# Fitting a minibinder to a carrier domain protein

The target is a carrier domain-containing protein from candidate phyla bacteria, and the sequence shown may be just one domain of it. Its binding site is largely helical, with hydrophobic side chains bordered by acidic ones.

Target sequence: MRRAAGTGPAFMTDRDALLEALRAIVARVAGPTRAPAGDMGAETPLTEGGWWLDSVELLEVIVACETEFGITFEPASDLVDDAFRTLGTLAAVIQTKNPELSRA

Starting binder, 84 residues: SRKEIIEKKYEKFIKKLKKVNPDLVNKQKDVLEEIVEDIVTYDKEEIYKKLREYFEKFSHYNPIDVLKILYFIFKFVKKYFRLQ

Modelled complex:
């Protein structure tokens, strides 16, 4: 079950697993009333036009990410507009900070 | 001293924030200083409750810049209260 996608076409990757874990964190922080059924992909905005997270909720997300992914965000380099545009851009930052999530 | 450690960490945070959003730092200096006073005045749980209040004082700024402020407060509070 764990690695069926790793040997054939790229239908499932370590990045796909990271995106799902991140989506779960975001959904937990946003709560059941804001977890839209159709806005779960890598391109879904974290703030305006997507999940609509505010700065306090974004803090909850990054603190959870630090715990669950074993990383530490550096504010000047990591907490920047480009990093928080979408689920996908945030996942890319997380992969950079913990290479085992992308290439275990 | 503990006071000197707190002042150095606050100063370091402000220098980093100036590189990202100097206008926020310059115009909201009094609010940022109030946050430091709250950190040395209230217990950990009270400060975490105040995060929403701090957020609302900056709500017209870029949300990611505000996130940096909140993250600094969170980390500073966590470290400060572990030294107790």
């Amino acid at each position: 079950m764990r690695r069926a996608a790793g040997t054939g076409p790229a239908f499932m990757t370590d990045r796909d697993a990271l995106l799902e874990a991140l989506r779960a964190i975001v959904a937990r922080v946003a709560g059941p009333t804001r977890a839209p059924a159709g806005d779960m992909g890598a391109e879904t905005p974290l703030t305006e036009g997507g999940w609509w997270l505010d700065s306090v909720e974004l803090l909850e997300v990054i603190v959870a990410c630090e715990t669950e992914f074993g990383i530490t965000f550096e504010p000047a380099s990591d907490l920047v507009d480009d990093a928080f545009r979408t689920l996908g851009t945030l996942a890319a930052v997380i992969q950079t900070k913990n290479p085992e999530l992308s290439r275990a | 001293s503990r006071k000197e450690i707190i002042e150095k960490k606050y100063e370091k945070f402000i220098k980093k924030l100036k590189k990202v959003n100097p206008d926020l730092v310059n115009k909201q200096k009094d609010v940022l200083e109030e946050i430091v006073e709250d950190i040395v005045t209230y217990d950990k749980e009270e400060i975490y409750k105040k995060l929403r209040e701090y957020f609302e004082k900056f709500s017209h700024y870029n949300p990611i810049d505000v996130l940096k402020i909140l993250y600094f407060i969170f980390k500073f509070v966590k470290k400060y209260f572990r030294l107790q």

Every structure and outcome here is computed, and none comes from a binding measurement.

The binder's helix 4 supplies most of the contacts, with help from helix 3. Each candidate adds mutations to the template, the best design so far, and is compared with it. Residues belong to the binder unless marked as the target's.

## Helices 3 and 4 against the site

What follows from R52N in helix 3 and L70M in helix 4?

Prediction: Binding is weaker in the model. N52 still touches target V56 but lacks arginine's charge and its salt bridge to target D54. M70 gives up leucine's contacts with target S55 and V56 and only grazes target L59.

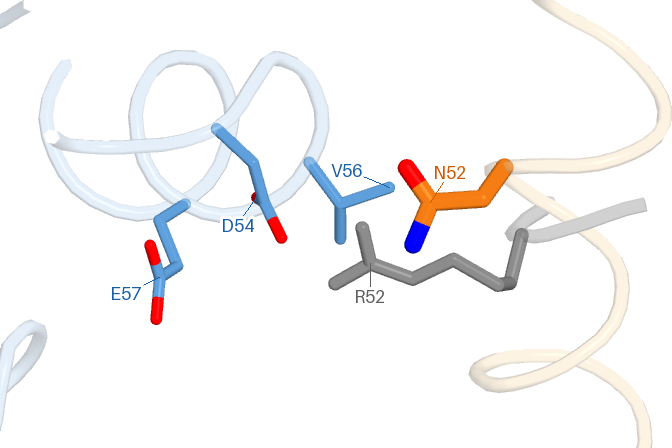
R52N beside target D54, V56 and E57, with the old side chain gray, the new one orange and target residues blue. Each close-up shows one of several predicted models, with close polar atoms joined by dashes; the text goes by what most predictions agree on, which may be fewer bonds.

How do F55Y, P63N, K68R and Y71F fare together?

Prediction: The set is predicted to be deleterious. Y55 keeps phenylalanine's contacts, N63 adds hydrogen bonds to target L53 and S55, and R68 adds one to target L79. But F71, lacking a hydroxyl, loses its hydrogen bonds to target E66 and the target F73 backbone, which may outweigh those additions.

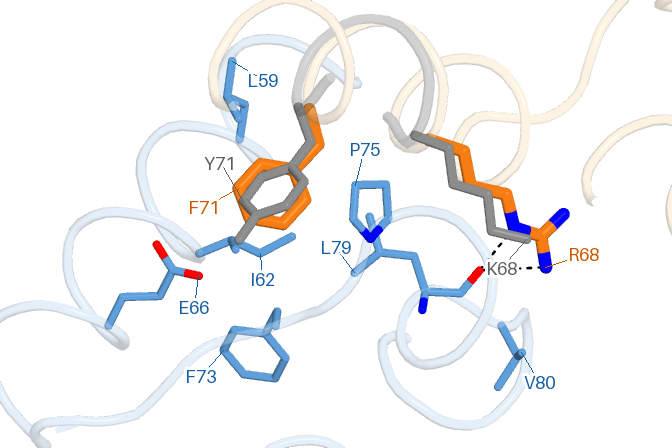
Y71F and K68R with target L59, I62, E66, F73, P75 and L79.

What do L67Q and F74K do in helix 4?

Prediction: Predicted affinity decreases sharply, and no reliable binding arrangement emerges. In the template, L67 nestles among target L58, L59, I62 and F84, while F74 covers target L59 and V63. Polar replacements probably suit this oily surface poorly.

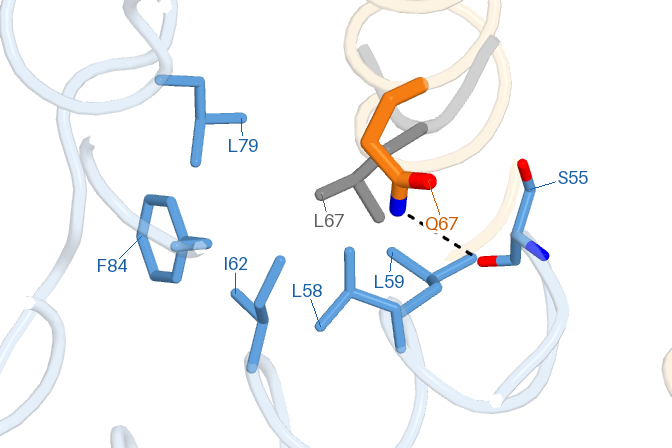
L67Q amid target L58, L59, I62 and F84.

What about N62D and I64R, where a loop enters helix 4?

Prediction: The modelled interface deteriorates. N62 hydrogen-bonds to target D81, and I64 rests against target V80, D81 and F84, but neither replacement holds a lasting contact. Aspartate may be repelled by target D81, and arginine may fit the nonpolar patch badly.

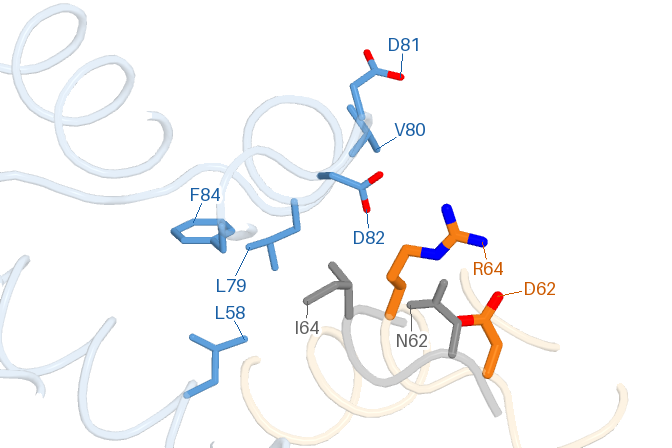
I64R and N62D near target V80, D81, D82 and F84.

How does the template respond to K68A and L70F?

Prediction: This pair brings a predicted loss. A68 still reaches target L79, but F70 loses leucine's hold on target S55 and V56. New contacts elsewhere, including a salt bridge from K44 to target E60, apparently do not compensate.

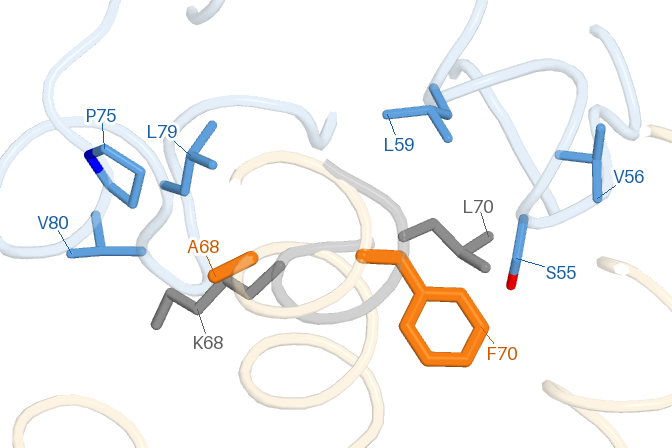
K68A and L70F with target S55, V56, L59 and L79.

What happens with I64L and K68I?

Prediction: They are predicted to be roughly neutral, and the template stays. L64 keeps target V80 and D81 but loses target F84. I68 meets target L79 as lysine does, suggesting that this contact needs no charge.

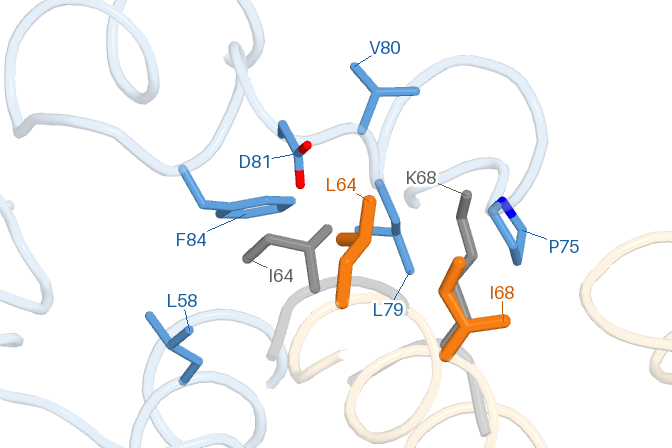
I64L and K68I beside target L79, V80, D81 and F84.

## The hydrophobic centre and its acidic borders

What comes of L67M with Y71Q?

Prediction: There is a large predicted loss, and the binder cannot be placed with confidence. Besides making its hydrogen bonds, the template's Y71 lies across target L59, I62, E66, P75 and L79. Replacing both this ring and L67 with flexible chains probably loosens the central packing.

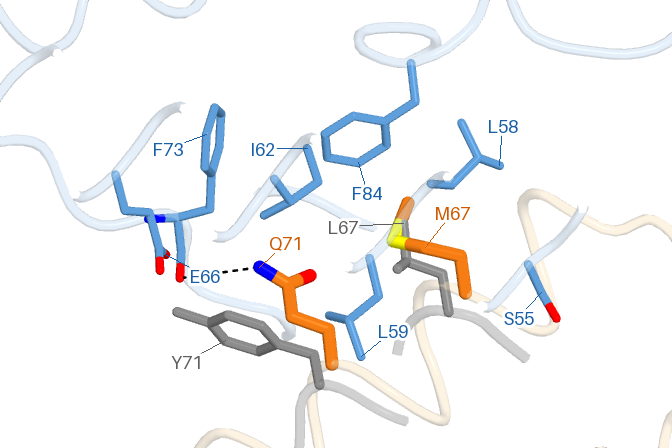
Y71Q and L67M with target L58, L59, I62, E66, F73 and F84.

How do R52I and Y71R affect the interface?

Prediction: Predicted binding is far weaker, and the binder shifts. I52 cannot form the salt bridge to target D54. R71 retains only target P75 and L79, without pairing with target E66, and K75 loses its own salt bridge to that glutamate.

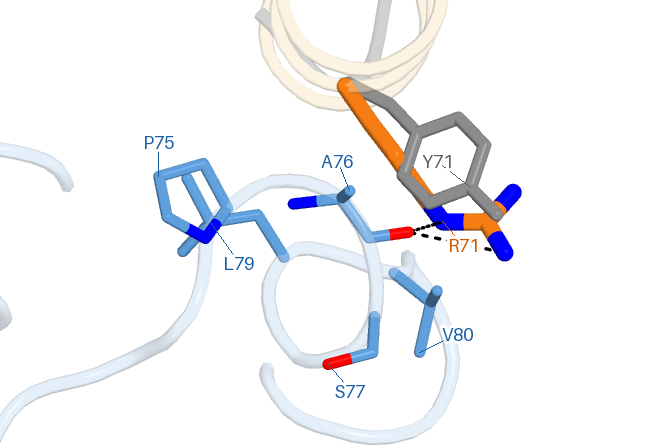
Y71R near target P75, A76 and L79, with the old binder superimposed on the new pose.

What is the effect of F55Y in helix 3 with F72M in helix 4?

Prediction: The modelled interface improves, and this candidate becomes the template. Y55 touches target D54, S55 and V56 just as phenylalanine does. M72 reaches target P75, whereas F72 has no stable contact. Methionine's flexibility may help, though neither mutation is tested alone.

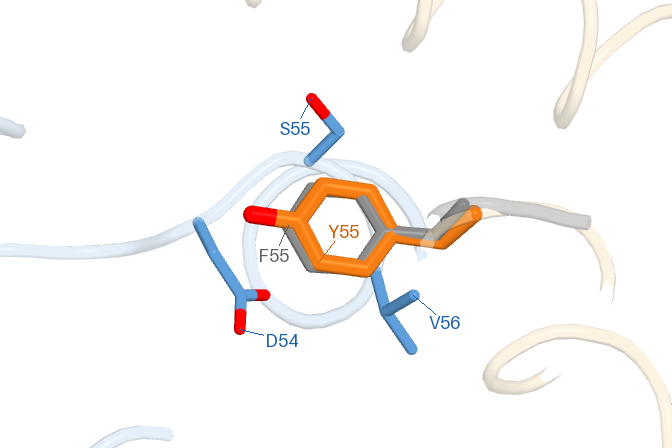
F55Y against target D54, S55 and V56.

Where do R52H and K75V lead?

Prediction: Predicted affinity decreases. Histidine, shorter and mostly uncharged, keeps target V56 but loses the salt bridge to target D54. K75 only brushes target E66 and T72 in this template and V75 makes no lasting contact, so position 52 seems the likelier cause.

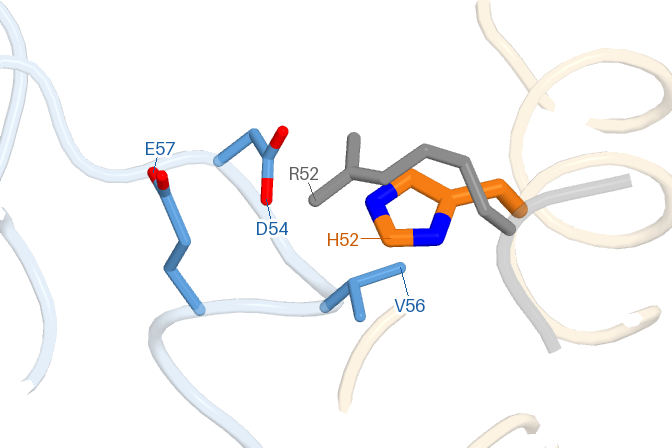
R52H beside target D54, V56 and E57.

What if K68R is paired with L70Y?

Prediction: Predicted binding is stronger, and both mutations join the template. R68 keeps the contact with target L79 and adds a hydrogen bond to its backbone. Y70 lies against target V56 and L59, where leucine meets target S55 and V56. In helix 3, Y55 leaves the interface while Y48 settles onto target V56, L59 and E60, so the benefit may involve wider repacking.

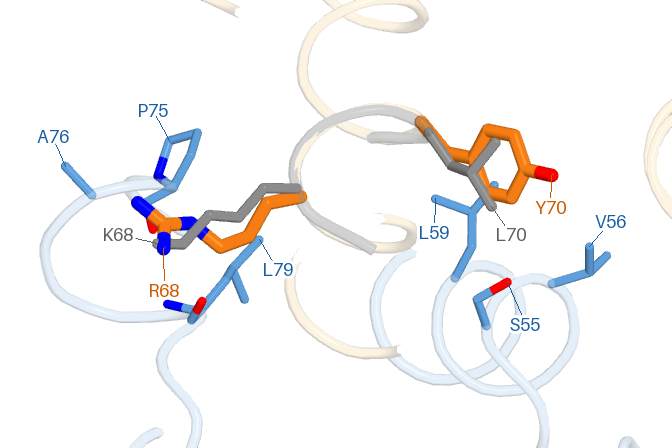
L70Y and K68R with target S55, V56, L59, P75 and L79.

How do Y48L and L67K fare?

Prediction: They are predicted to be strongly deleterious, leaving no dependable model of the complex. Y48L removes the ring covering target V56, L59 and E60. L67K puts a charge where leucine meets target L58, L59, I62 and F84, and burying it would probably be costly.

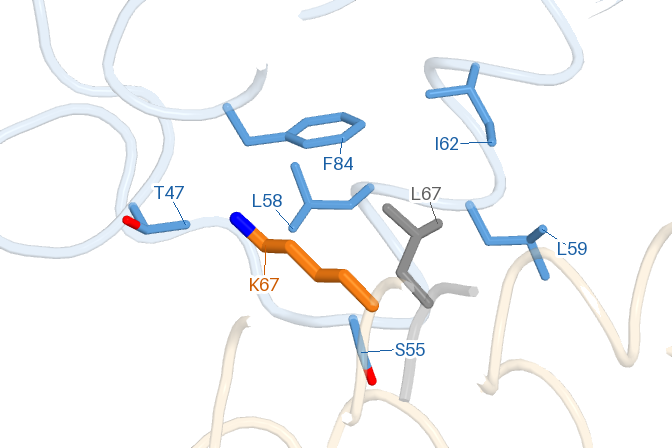
L67K superimposed on the earlier design's pose, among target L58, L59, I62 and F84.

What results from L67Y with Y71F?

Prediction: The modelled interface deteriorates severely, and the binder's placement is uncertain. F71 has no hydroxyl to offer target E66 or F73. The earlier candidate containing Y71F suffers less, which suggests that tyrosine crowds the hollow occupied by L67.

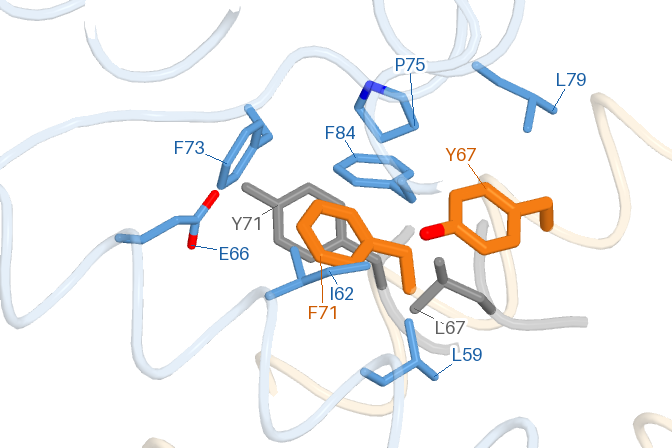
Y71F and L67Y with target L59, I62, E66, F73 and F84.

## Along helix 4 and its neighbours

What do D23E, E45K, P63L and K75Q do together?

Prediction: The result is a predicted gain, and the template takes on all four. P63 only skims target S55, whereas L63 fits against target T47, D54, S55 and L58 and makes a backbone hydrogen bond to that serine. Q75 rests on target P75, firming up lysine's faint contact, although N62 loses its hydrogen bond to target D81. Positions 23 and 45 have no stable target contact before or after, so leucine's added packing is a plausible but unisolated cause.

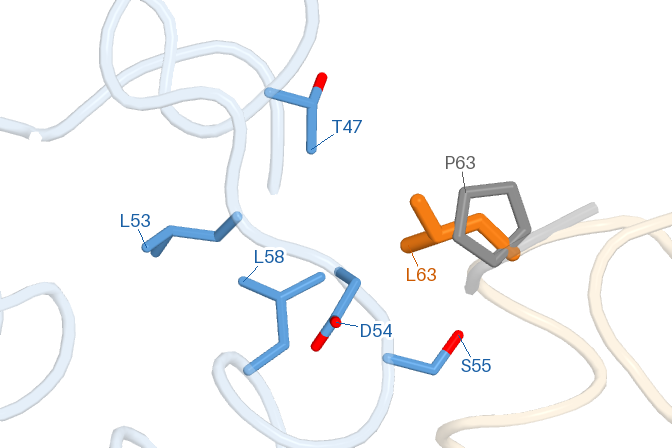
P63L with target T47, L53, D54, S55 and L58.

What happens when L67Y comes with M72S?

Prediction: Predicted affinity decreases steeply, with no trustworthy bound arrangement. Tyrosine may again be too bulky for leucine's place among target L58, L59, I62 and F84, while serine is probably too short to replace methionine against target P75.

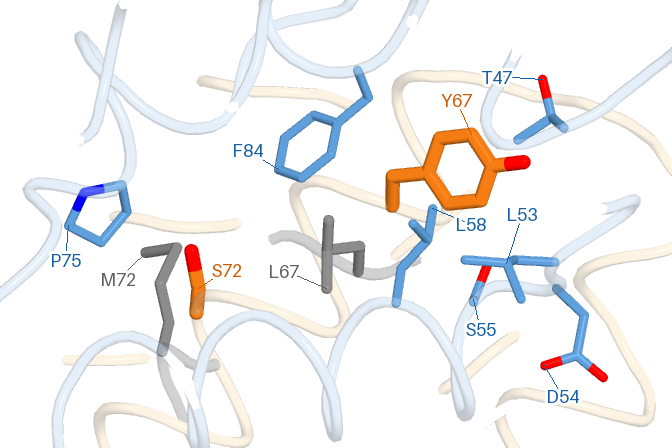
L67Y and M72S overlaid on the earlier design's pose, near target S55, L58, P75 and F84.

How does the template take L51V and Y71W?

Prediction: Binding is predicted to be much weaker. W71 keeps broad packing and a hydrogen bond to the target F73 backbone, but loses the contact with target L59 and the hydrogen bond to target E66. In helix 3, the shorter V51 scarcely reaches target V56, on which L51 rests.

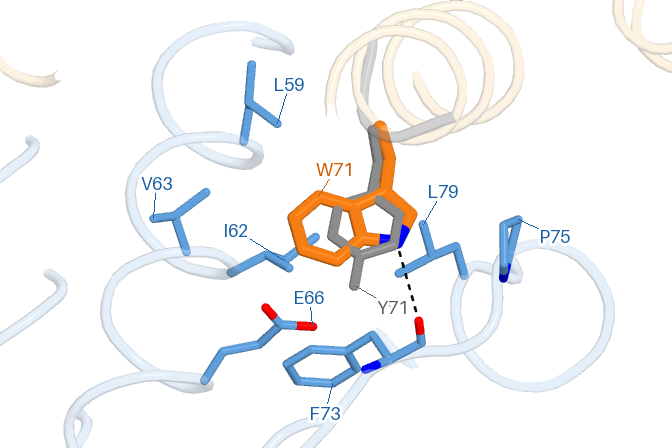
Y71W amid target L59, I62, V63, E66, F73 and P75.

What about N62M in the loop with L67I?

Prediction: A large predicted loss follows, and the model finds no convincing placement. N62 hardly touches target D81 in this template, so suspicion falls on position 67. Isoleucine branches closer to the backbone than leucine and may fit poorly among target L58, L59, I62 and F84.

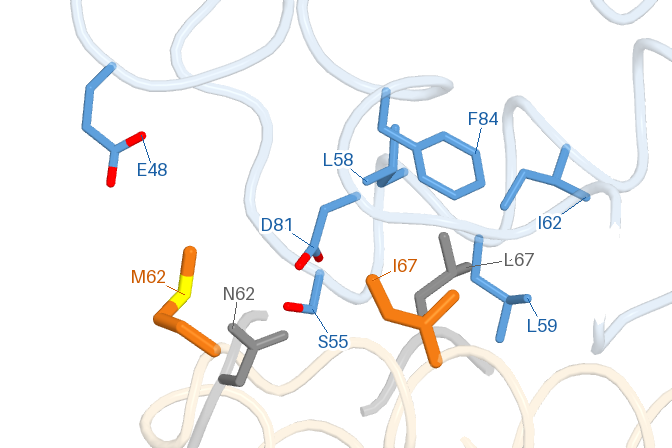
L67I and N62M with target L58, L59, I62, D81 and F84.

What do V66F and F74L bring?

Prediction: The pair is predicted to be highly deleterious, and the binding arrangement is unresolved. Phenylalanine may crowd target S55, where V66 sits, and leucine may cover target L59 and V63 less fully than F74. The two effects cannot be separated.

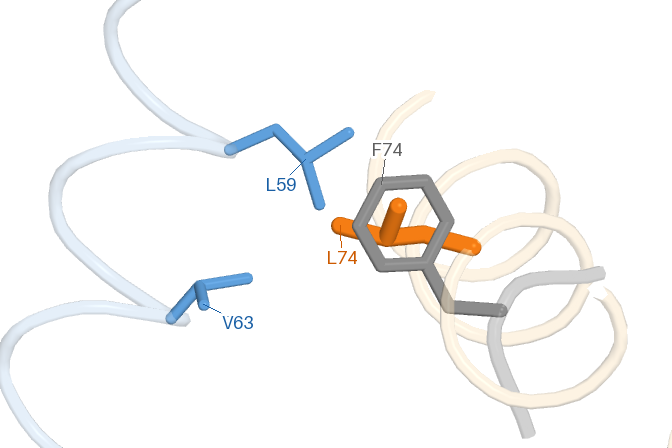
F74L beside target L59 and V63.

## What the target wants from a binder

The best design carries D23E, E45K, F55Y, P63L, K68R, L70Y, M72 in place of F72, and K75Q. Its predicted binding is far stronger than the starting binder's, and its interface is modelled with confidence.

Final sequence: SRKEIIEKKYEKFIKKLKKVNPELVNKQKDVLEEIVEDIVTYDKKEIYKKLREYYEKFSHYNLIDVLRIYYMIFQFVKKYFRLQ

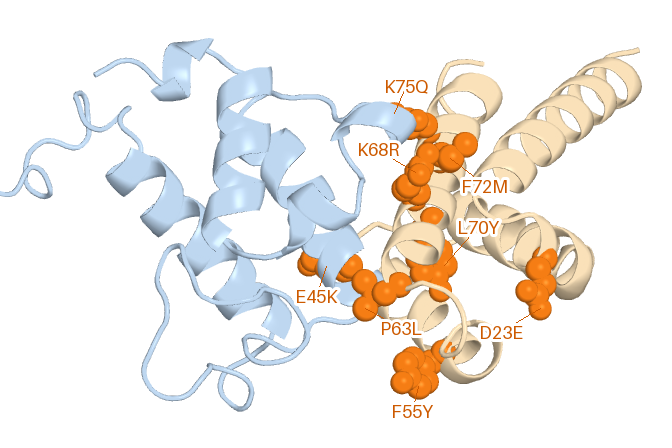
The final complex, with the target pale blue, the binder pale orange and side chains that differ from the start as orange spheres.

The predictions favor a core on helix 4: leucine at 67 among target L58, L59, I62 and F84; tyrosine at 71, packing broadly and hydrogen-bonding to target E66 and the target F73 backbone; and phenylalanine at 74 over target L59 and V63. On helix 3 they favor R52, which in the final model forms salt bridges with target D54 and E57, supported by Y48 and L51 against target V56.

Around this core, they favor nonpolar packing from L63, I64, V66 and M72, tyrosine at 70, and arginine at 68, whose hydrogen bond goes to the target P75 backbone in the final model. They argue against removing the charge at 52, introducing charges at 62 and 64, or replacing L67, Y71 or F74, even with similar side chains. Because every candidate combines mutations, each single-position preference remains an inference.